# Swapping side chains on a minibinder for a Legionella HIT domain protein

How does a helix fit a surface where charges, aromatic rings and exposed loop backbone lie side by side? This site on a HIT domain-containing protein from Legionella poses that problem for a 93-residue minibinder.

Target sequence: MFCIDDQIKSSSFILGEWALSTVLLKNDASYPWFILVPRKMDIQEIYQLEKSERFLLIEEINQLSLLVSDYFKPDKLNIGALGNIVPQLHIHIVIRRKNDPLWPQGIWQSSMPSIPYPESELKSLLPTLGDLVRAYDKPQSLC

Starting binder: GPEGERVYFNLLDDARQKAARAVPENPDLDYEELMRLVEQSPEVAALLDEAAAVPDDDRAAADARLDDLRDRLEAVLPGIVEAAAELGRRRRR

Co-folded model of the target and the binder:
């Protein structure tokens, strides 16, 4: 039975489920930070997915990139799959702006602490982002 | 509405990020305390209220309004950063 790693679950919020991947928001208000977790057993690396699954993954990366870029208007996206702490395959998509605190450096091993979203912000942010993610997955041409 | 929410969250992100750039260079600043002060500032709250009121009917106008609000935020944040630094100095005493 497929399960998302406990460290990912405890540090993020599920926004929705797409054909291959669960879509999550990392609980770090410092950057809008999204995660895709392909729901495949025992997969740590992209090359371990079947060819059709790799195509679907890149499509889901592209679609999440479009959704969050329209919403947040980044200067850049940083997209990465690391896995040095949690080996389960998960793809980070992070909104970067020239005024963010680490620009132009990467954010993957920042010494700055995560800042949880305030609960009051989550009450409106999560439904809003969830609606965006679910609208993509609607039956009419996968929006 | 949805555009007001989008402008609101983007302005809030901008405020946090602009303030946070001061943290690595200033030992008096605590990141979590600074973020709380930004989020609780009446001056930031006023700008966020303007953001939330942005109409849903013109995306380009909403984006231009967000740019204007981001510029006005630049005037507000230095006072908040200094207040956070002063709190840090008092804790060290």

Every structure and binding verdict here is computed rather than measured. The binder's helix 1 makes most of the contacts, with others from helices 2 and 4. Each variant is built on the best design so far, called the reference, and its swaps carry forward only if it outperforms that design.

## Arginine 6 to glycine, arginine 21 to tyrosine

Relative to the starting reference, predicted binding deteriorates sharply. In helix 1, Arg6 rests against target Tyr71, while Arg21 hydrogen-bonds to the target backbone at Lys98 and Asp100. The variant cannot be placed reliably, so its contacts are unknown.

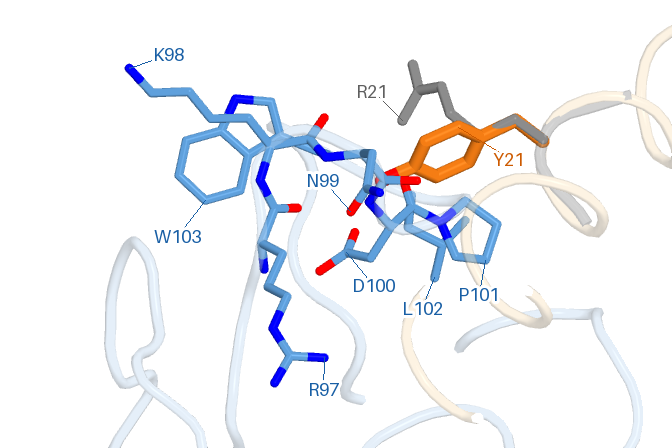
Arginine 21 to tyrosine, overlaid on the reference pose near target Lys98 to Pro101, with the old side chain gray, the new orange and target residues blue. Throughout, dashed lines are the polar contacts of just the one model drawn; only those that persist from model to model count as bonds in the text.

## Aspartate 14 to glutamine, arginine 59 to tyrosine

The prediction is impaired binding. Position 14 trades a hydrogen bond to target Asn99 for contact with Arg97. In helix 4, Tyr59 replaces a salt bridge to target Asp70 with hydrogen bonds, possibly a poor exchange.

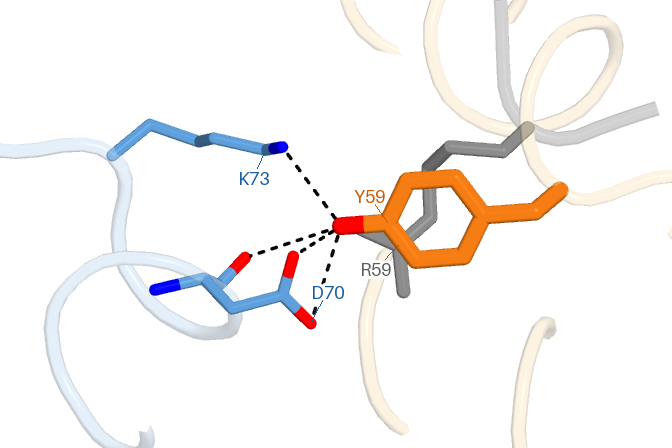
Arginine 59 to tyrosine, beside target Asp70 and Lys73.

## Asparagine 10 to valine, arginine 21 to methionine

Following these swaps, the modelled complex binds far less well. Both new side chains touch the target, but its Tyr71, Arg97, Lys98 and Asp100 lose their hydrogen bonds to these positions.

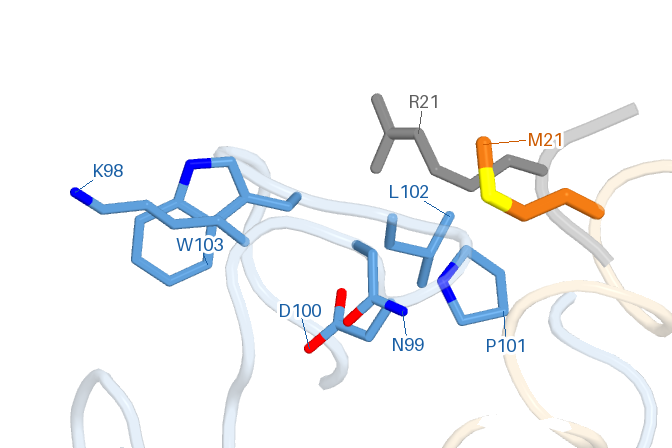
Arginine 21 to methionine, near target Lys98 to Trp103.

## Arginine 21 to proline, arginine 59 to lysine

Against the reference, computed binding falls steeply. Lys59 keeps the salt bridge to target Asp70. Pro21 loses arginine's bonds to the target backbone and may also distort helix 1.

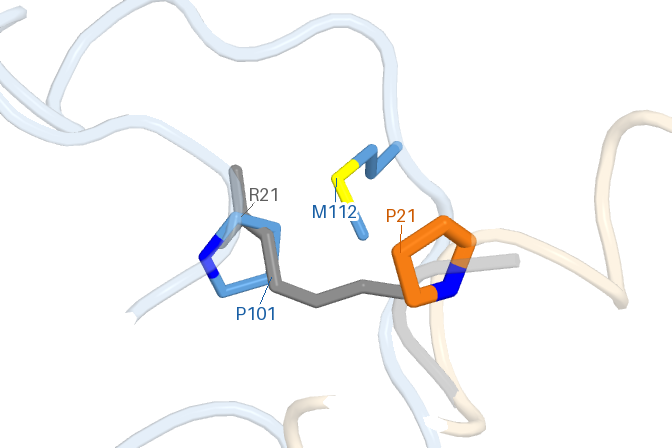
Arginine 21 to proline near target Pro101 and Met112, with the old binder overlaid on the new pose.

## Lysine 18 to glutamine, glutamine 40 to arginine

The model reports weaker binding. Gln18 still touches target Asn99, and position 40 in helix 2 has no lasting partner either way. The cost may be indirect, since binder Asn10 and Arg16 lose hydrogen bonds.

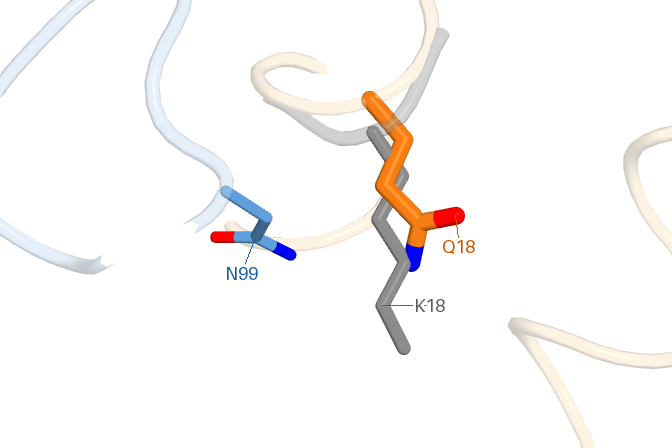
Lysine 18 to glutamine, beside target Asn99.

## Arginine 6 to tryptophan, lysine 18 to leucine

With this pair, predicted binding is severely impaired. Hydrophobic groups replace positive charges that lie against target Tyr71 and Asn99, but no trustworthy structure emerges to explain the loss.

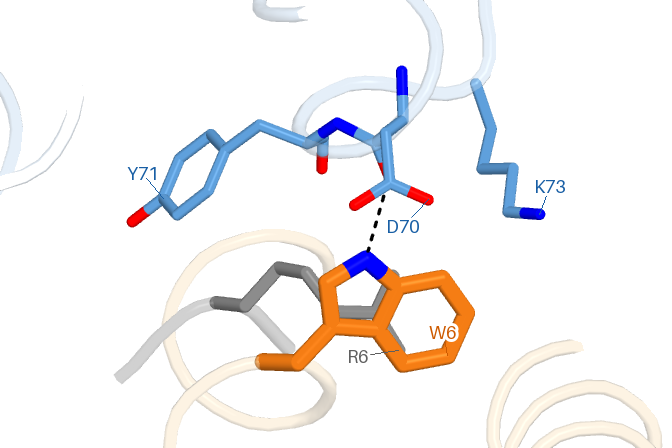
Arginine 6 to tryptophan, near target Asp70, Tyr71 and Lys73.

## Arginine 16 to lysine, lysine 18 to alanine

Expected binding drops far below the reference. Lys16 keeps the salt bridge to target Glu121 but loses Ala29, while Ala18 lets go of target Asn99. Preserving the charge at 16 is apparently insufficient in this pairing.

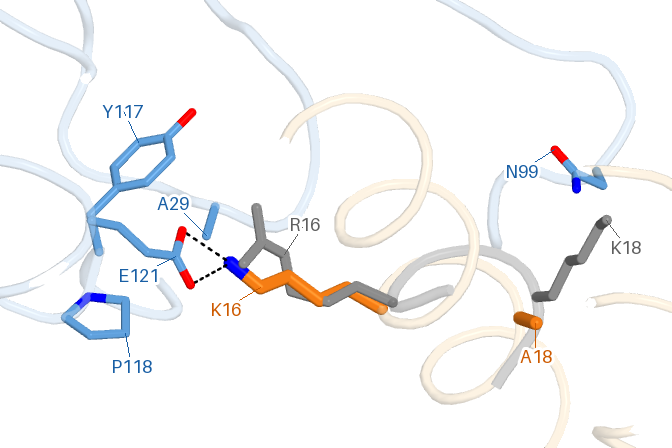
Arginine 16 to lysine and lysine 18 to alanine, with target Ala29, Asn99 and Glu121.

## Phenylalanine 9 to tyrosine, aspartate 63 to tryptophan

The calculation gives much weaker binding. Tyr9 adds hydrogen bonds to target Glu121, Ser124 and Leu125, while Trp63 in helix 4 forfeits a salt bridge to target Lys73. That loss, or the cost of stripping water from a hydroxyl, may outweigh the new bonds.

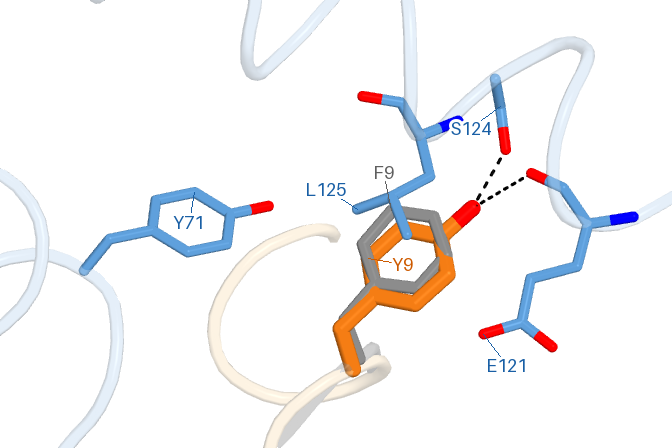
Phenylalanine 9 to tyrosine, among target Glu121, Ser124 and Leu125.

## Phenylalanine 9 to leucine, arginine 16 to glutamine

After these swaps, modelled binding is greatly reduced. They remove the ring lying on target Leu125 and the charge paired with target Glu121. The variant's own placement is too uncertain to interpret.

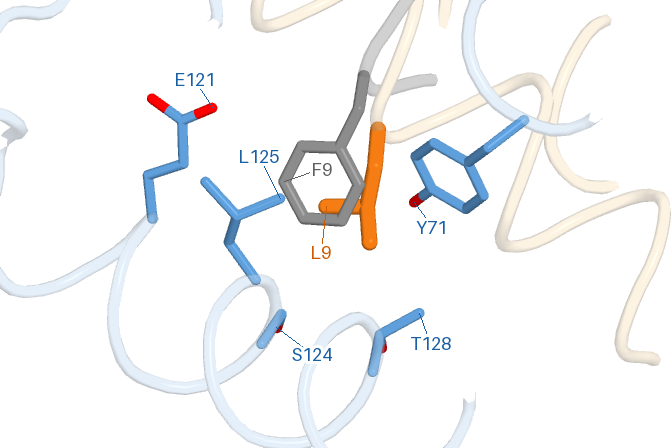
Phenylalanine 9 to leucine, near target Glu121, Ser124 and Leu125.

## Asparagine 10 to valine, tyrosine 31 to leucine

Compared with the reference, predicted binding is about unchanged. Both positions lose hydrogen bonds, but Val10 still meets target Phe72, and Leu31 in helix 2 meets target Met112, Pro113 and Ile115. Valine's acceptance here suggests that Met21 is the costlier swap in their earlier pairing.

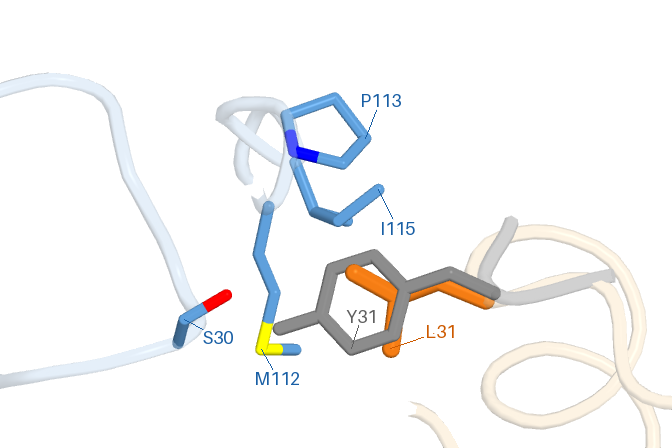
Binder tyrosine 31 to leucine, with target Ser30, Met112, Pro113 and Ile115.

## Arginine 21 to leucine, tyrosine 31 to glutamate

The model returns poorer binding. Leu21 touches target Asn99 and Pro101 but cannot replace arginine's hydrogen bonds. Glu31 retains only target Ile115, so either swap could contribute.

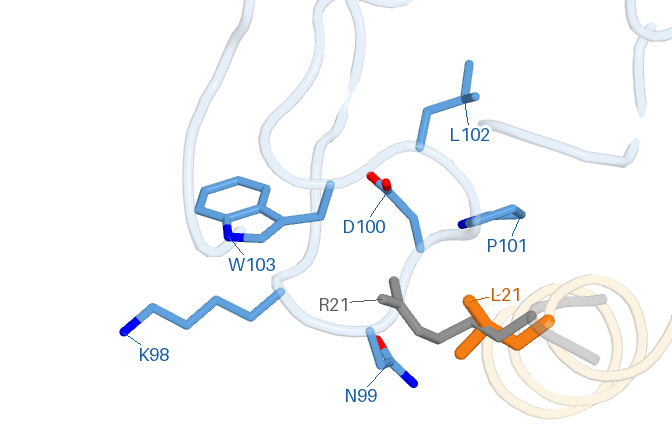
Arginine 21 to leucine, near target Lys98 to Trp103.

## Glutamate 5 to glycine, glutamate 39 to aspartate

Following this pair, the complex shows far weaker predicted binding. Gly5 removes a side chain bonded to target Thr128 and may loosen helix 1. Asp39 shortens an acid near target Glu121. Without a dependable structure, the cause stays open.

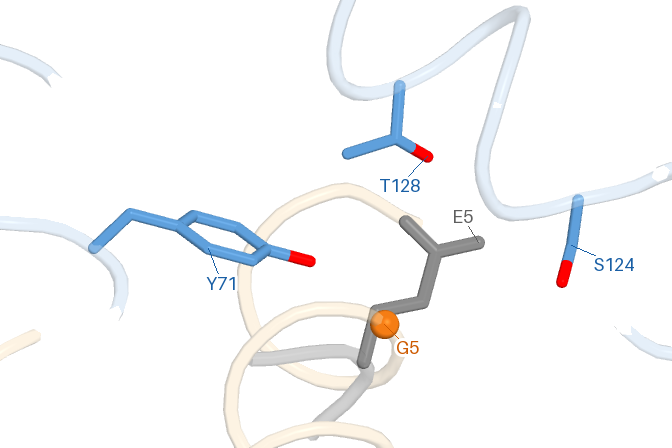
Glutamate 5 to glycine, near target Tyr71, Ser124 and Thr128.

## Aspartate 13 to phenylalanine, alanine 20 to arginine

Relative to the reference, predicted binding improves greatly. In helix 1, Asp13 touches target Pro32 and sits near the like charge of Glu121. Phe13 removes that charge and nestles among target Ala29, Tyr31, Pro32, Phe72 and Tyr117, a largely nonpolar pocket suited to a ring.

Where Ala20 touches only target Pro101, Arg20 also reaches Met112 and Ile115 and hydrogen-bonds to Ser30 and the Pro113 backbone. Both swaps plausibly help by filling unused space, and this variant becomes the reference.

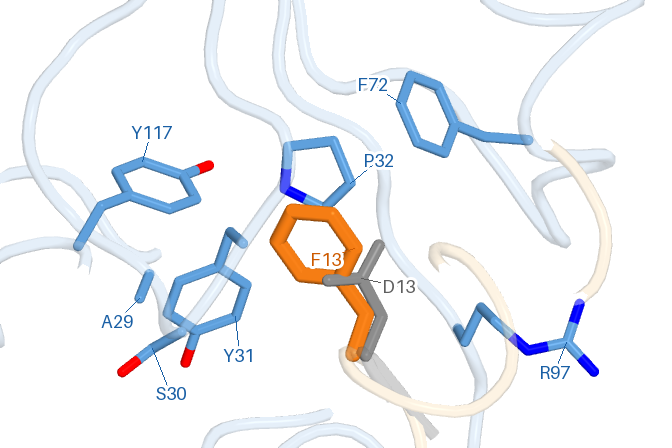
Aspartate 13 to phenylalanine, among target Ala29, Tyr31, Pro32, Phe72 and Tyr117.

## Proline 24 to lysine, leucine 48 to phenylalanine

The prediction is improved binding. Pro24 has no stable partner, whereas Lys24 reaches from helix 1 to touch target Met112 and hydrogen-bond to the Pro101 backbone. Position 48 in helix 3 stays off the interface, though it could act indirectly. Both swaps join the reference.

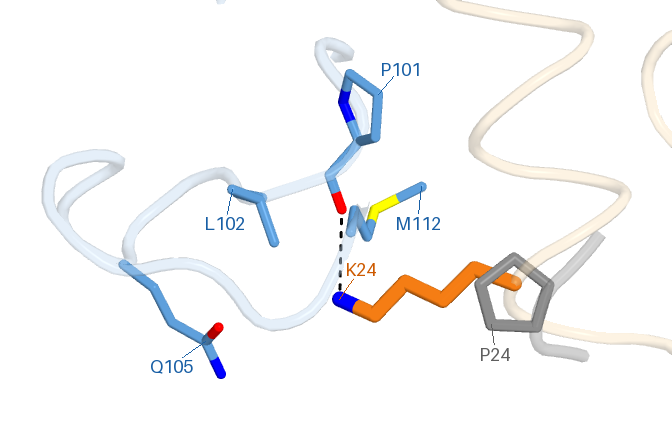
Proline 24 to lysine, near target Pro101 and Met112.

## Leucine 12 to methionine, phenylalanine 13 to glutamine

With these swaps, the modelled complex binds less well. Met12 only grazes target Glu121, on which leucine rests. Gln13 bonds to the target backbone at Ala29 and Ser30 but loses the pocket's aromatic rings, suggesting that polar bonds substitute poorly for that packing.

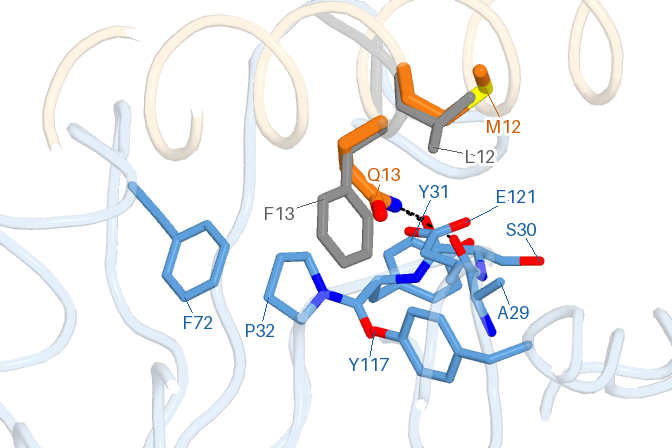
Leucine 12 to methionine and phenylalanine 13 to glutamine, with target Ala29 to Pro32 and Glu121.

## Arginine 20 to leucine, arginine 59 to alanine

Computed binding stays roughly level with the reference. Leu20 still covers target Pro101, Met112 and Ile115, so bulk may matter more there than hydrogen bonding. Ala59 gives up the salt bridge to target Asp70. Neither swap is kept.

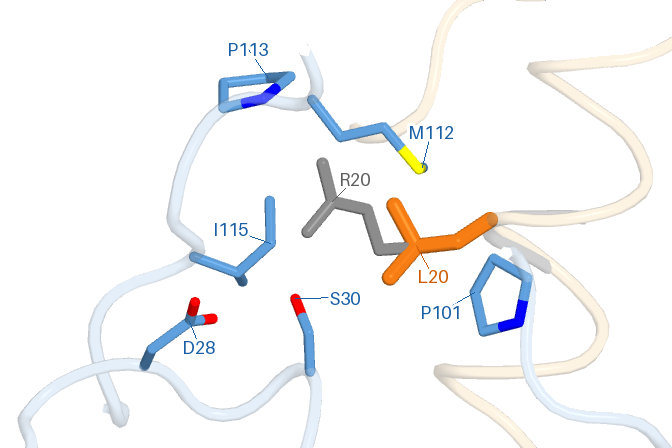
Arginine 20 to leucine, among target Ser30, Pro101, Met112 and Ile115.

## Arginine 6 to leucine, arginine 70 to alanine

The model indicates impaired binding. Leu6 touches target Tyr71 without bonding to its backbone. In helix 4, binder Ala70 removes a like charge near target Arg97 but also the contact with it. Either lost interaction may matter.

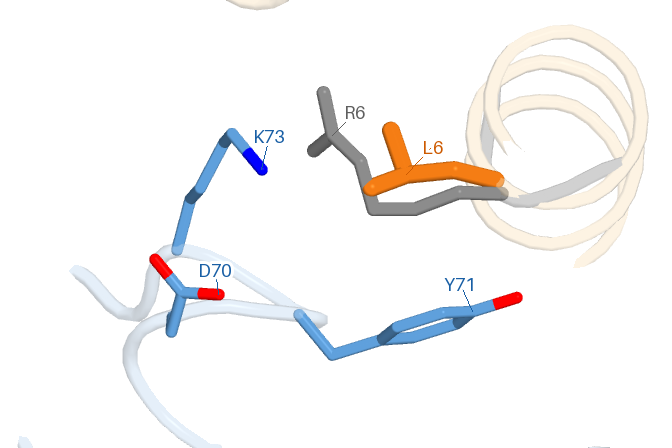
Arginine 6 to leucine, beside target Asp70, Tyr71 and Lys73.

## Phenylalanine 13 to tyrosine, glutamine 17 to alanine

After this pair, predicted binding is essentially unchanged, and the reference stands. Tyr13 fills the same pocket and adds a hydrogen bond to target Tyr117, while Ala17 loses the bond to target Ser30. The effects may be small or may cancel.

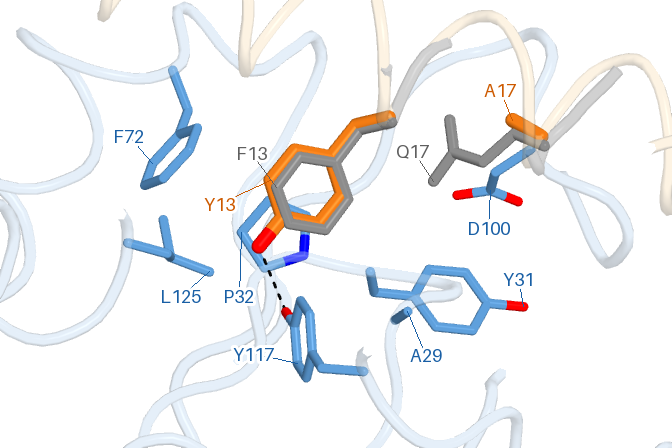
Phenylalanine 13 to tyrosine and glutamine 17 to alanine, with target Phe72, Asp100 and Tyr117.

## Arginine 6 to methionine, glutamine 17 to asparagine

Against the reference, expected binding holds about steady. Met6 lies against target Tyr71 and Lys73 without arginine's backbone bond, and Asn17 bonds to target Asn99 instead of Ser30. New links from binder Asn10 and Asp14 to target Arg97 may offset the losses. Neither swap is kept.

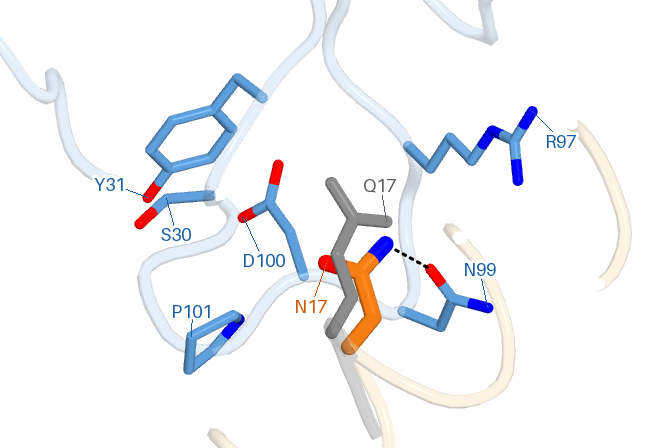
Glutamine 17 to asparagine, near target Ser30, Asn99 and Asp100.

## The resulting design

The best design overall carries aspartate 13 to phenylalanine, alanine 20 to arginine, proline 24 to lysine and leucine 48 to phenylalanine. It is predicted to bind far better than the start, with a confidently modelled interface.

Final sequence: GPEGERVYFNLLFDARQKARRAVKENPDLDYEELMRLVEQSPEVAALFDEAAAVPDDDRAAADARLDDLRDRLEAVLPGIVEAAAELGRRRRR

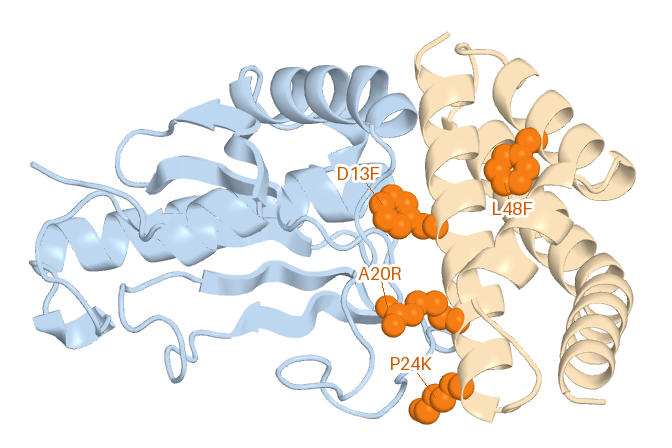
The whole final complex, with the target pale blue, the binder pale orange and the changed side chains as orange spheres.

## What this target wants

The predictions favor an interface carried by binder helix 1: an aromatic ring at 13 for the nonpolar pocket, a large side chain such as arginine or leucine at 20, and probably lysine at 24 to reach the loop backbone. They also favor keeping Phe9 against target Leu125, Arg16 between target Ala29 and Glu121, and Arg21 bonded to the target backbone around Asp100. Binder positions 10, 17 and 59 look more permissive, and 31 accepts leucine.

The predictions discourage an acid or amide at 13, glycine at 5 or 6, proline at 21, and trading established packing or salt bridges simply to add hydrogen bonds. Because every variant pairs two swaps, each single-position preference remains an inference.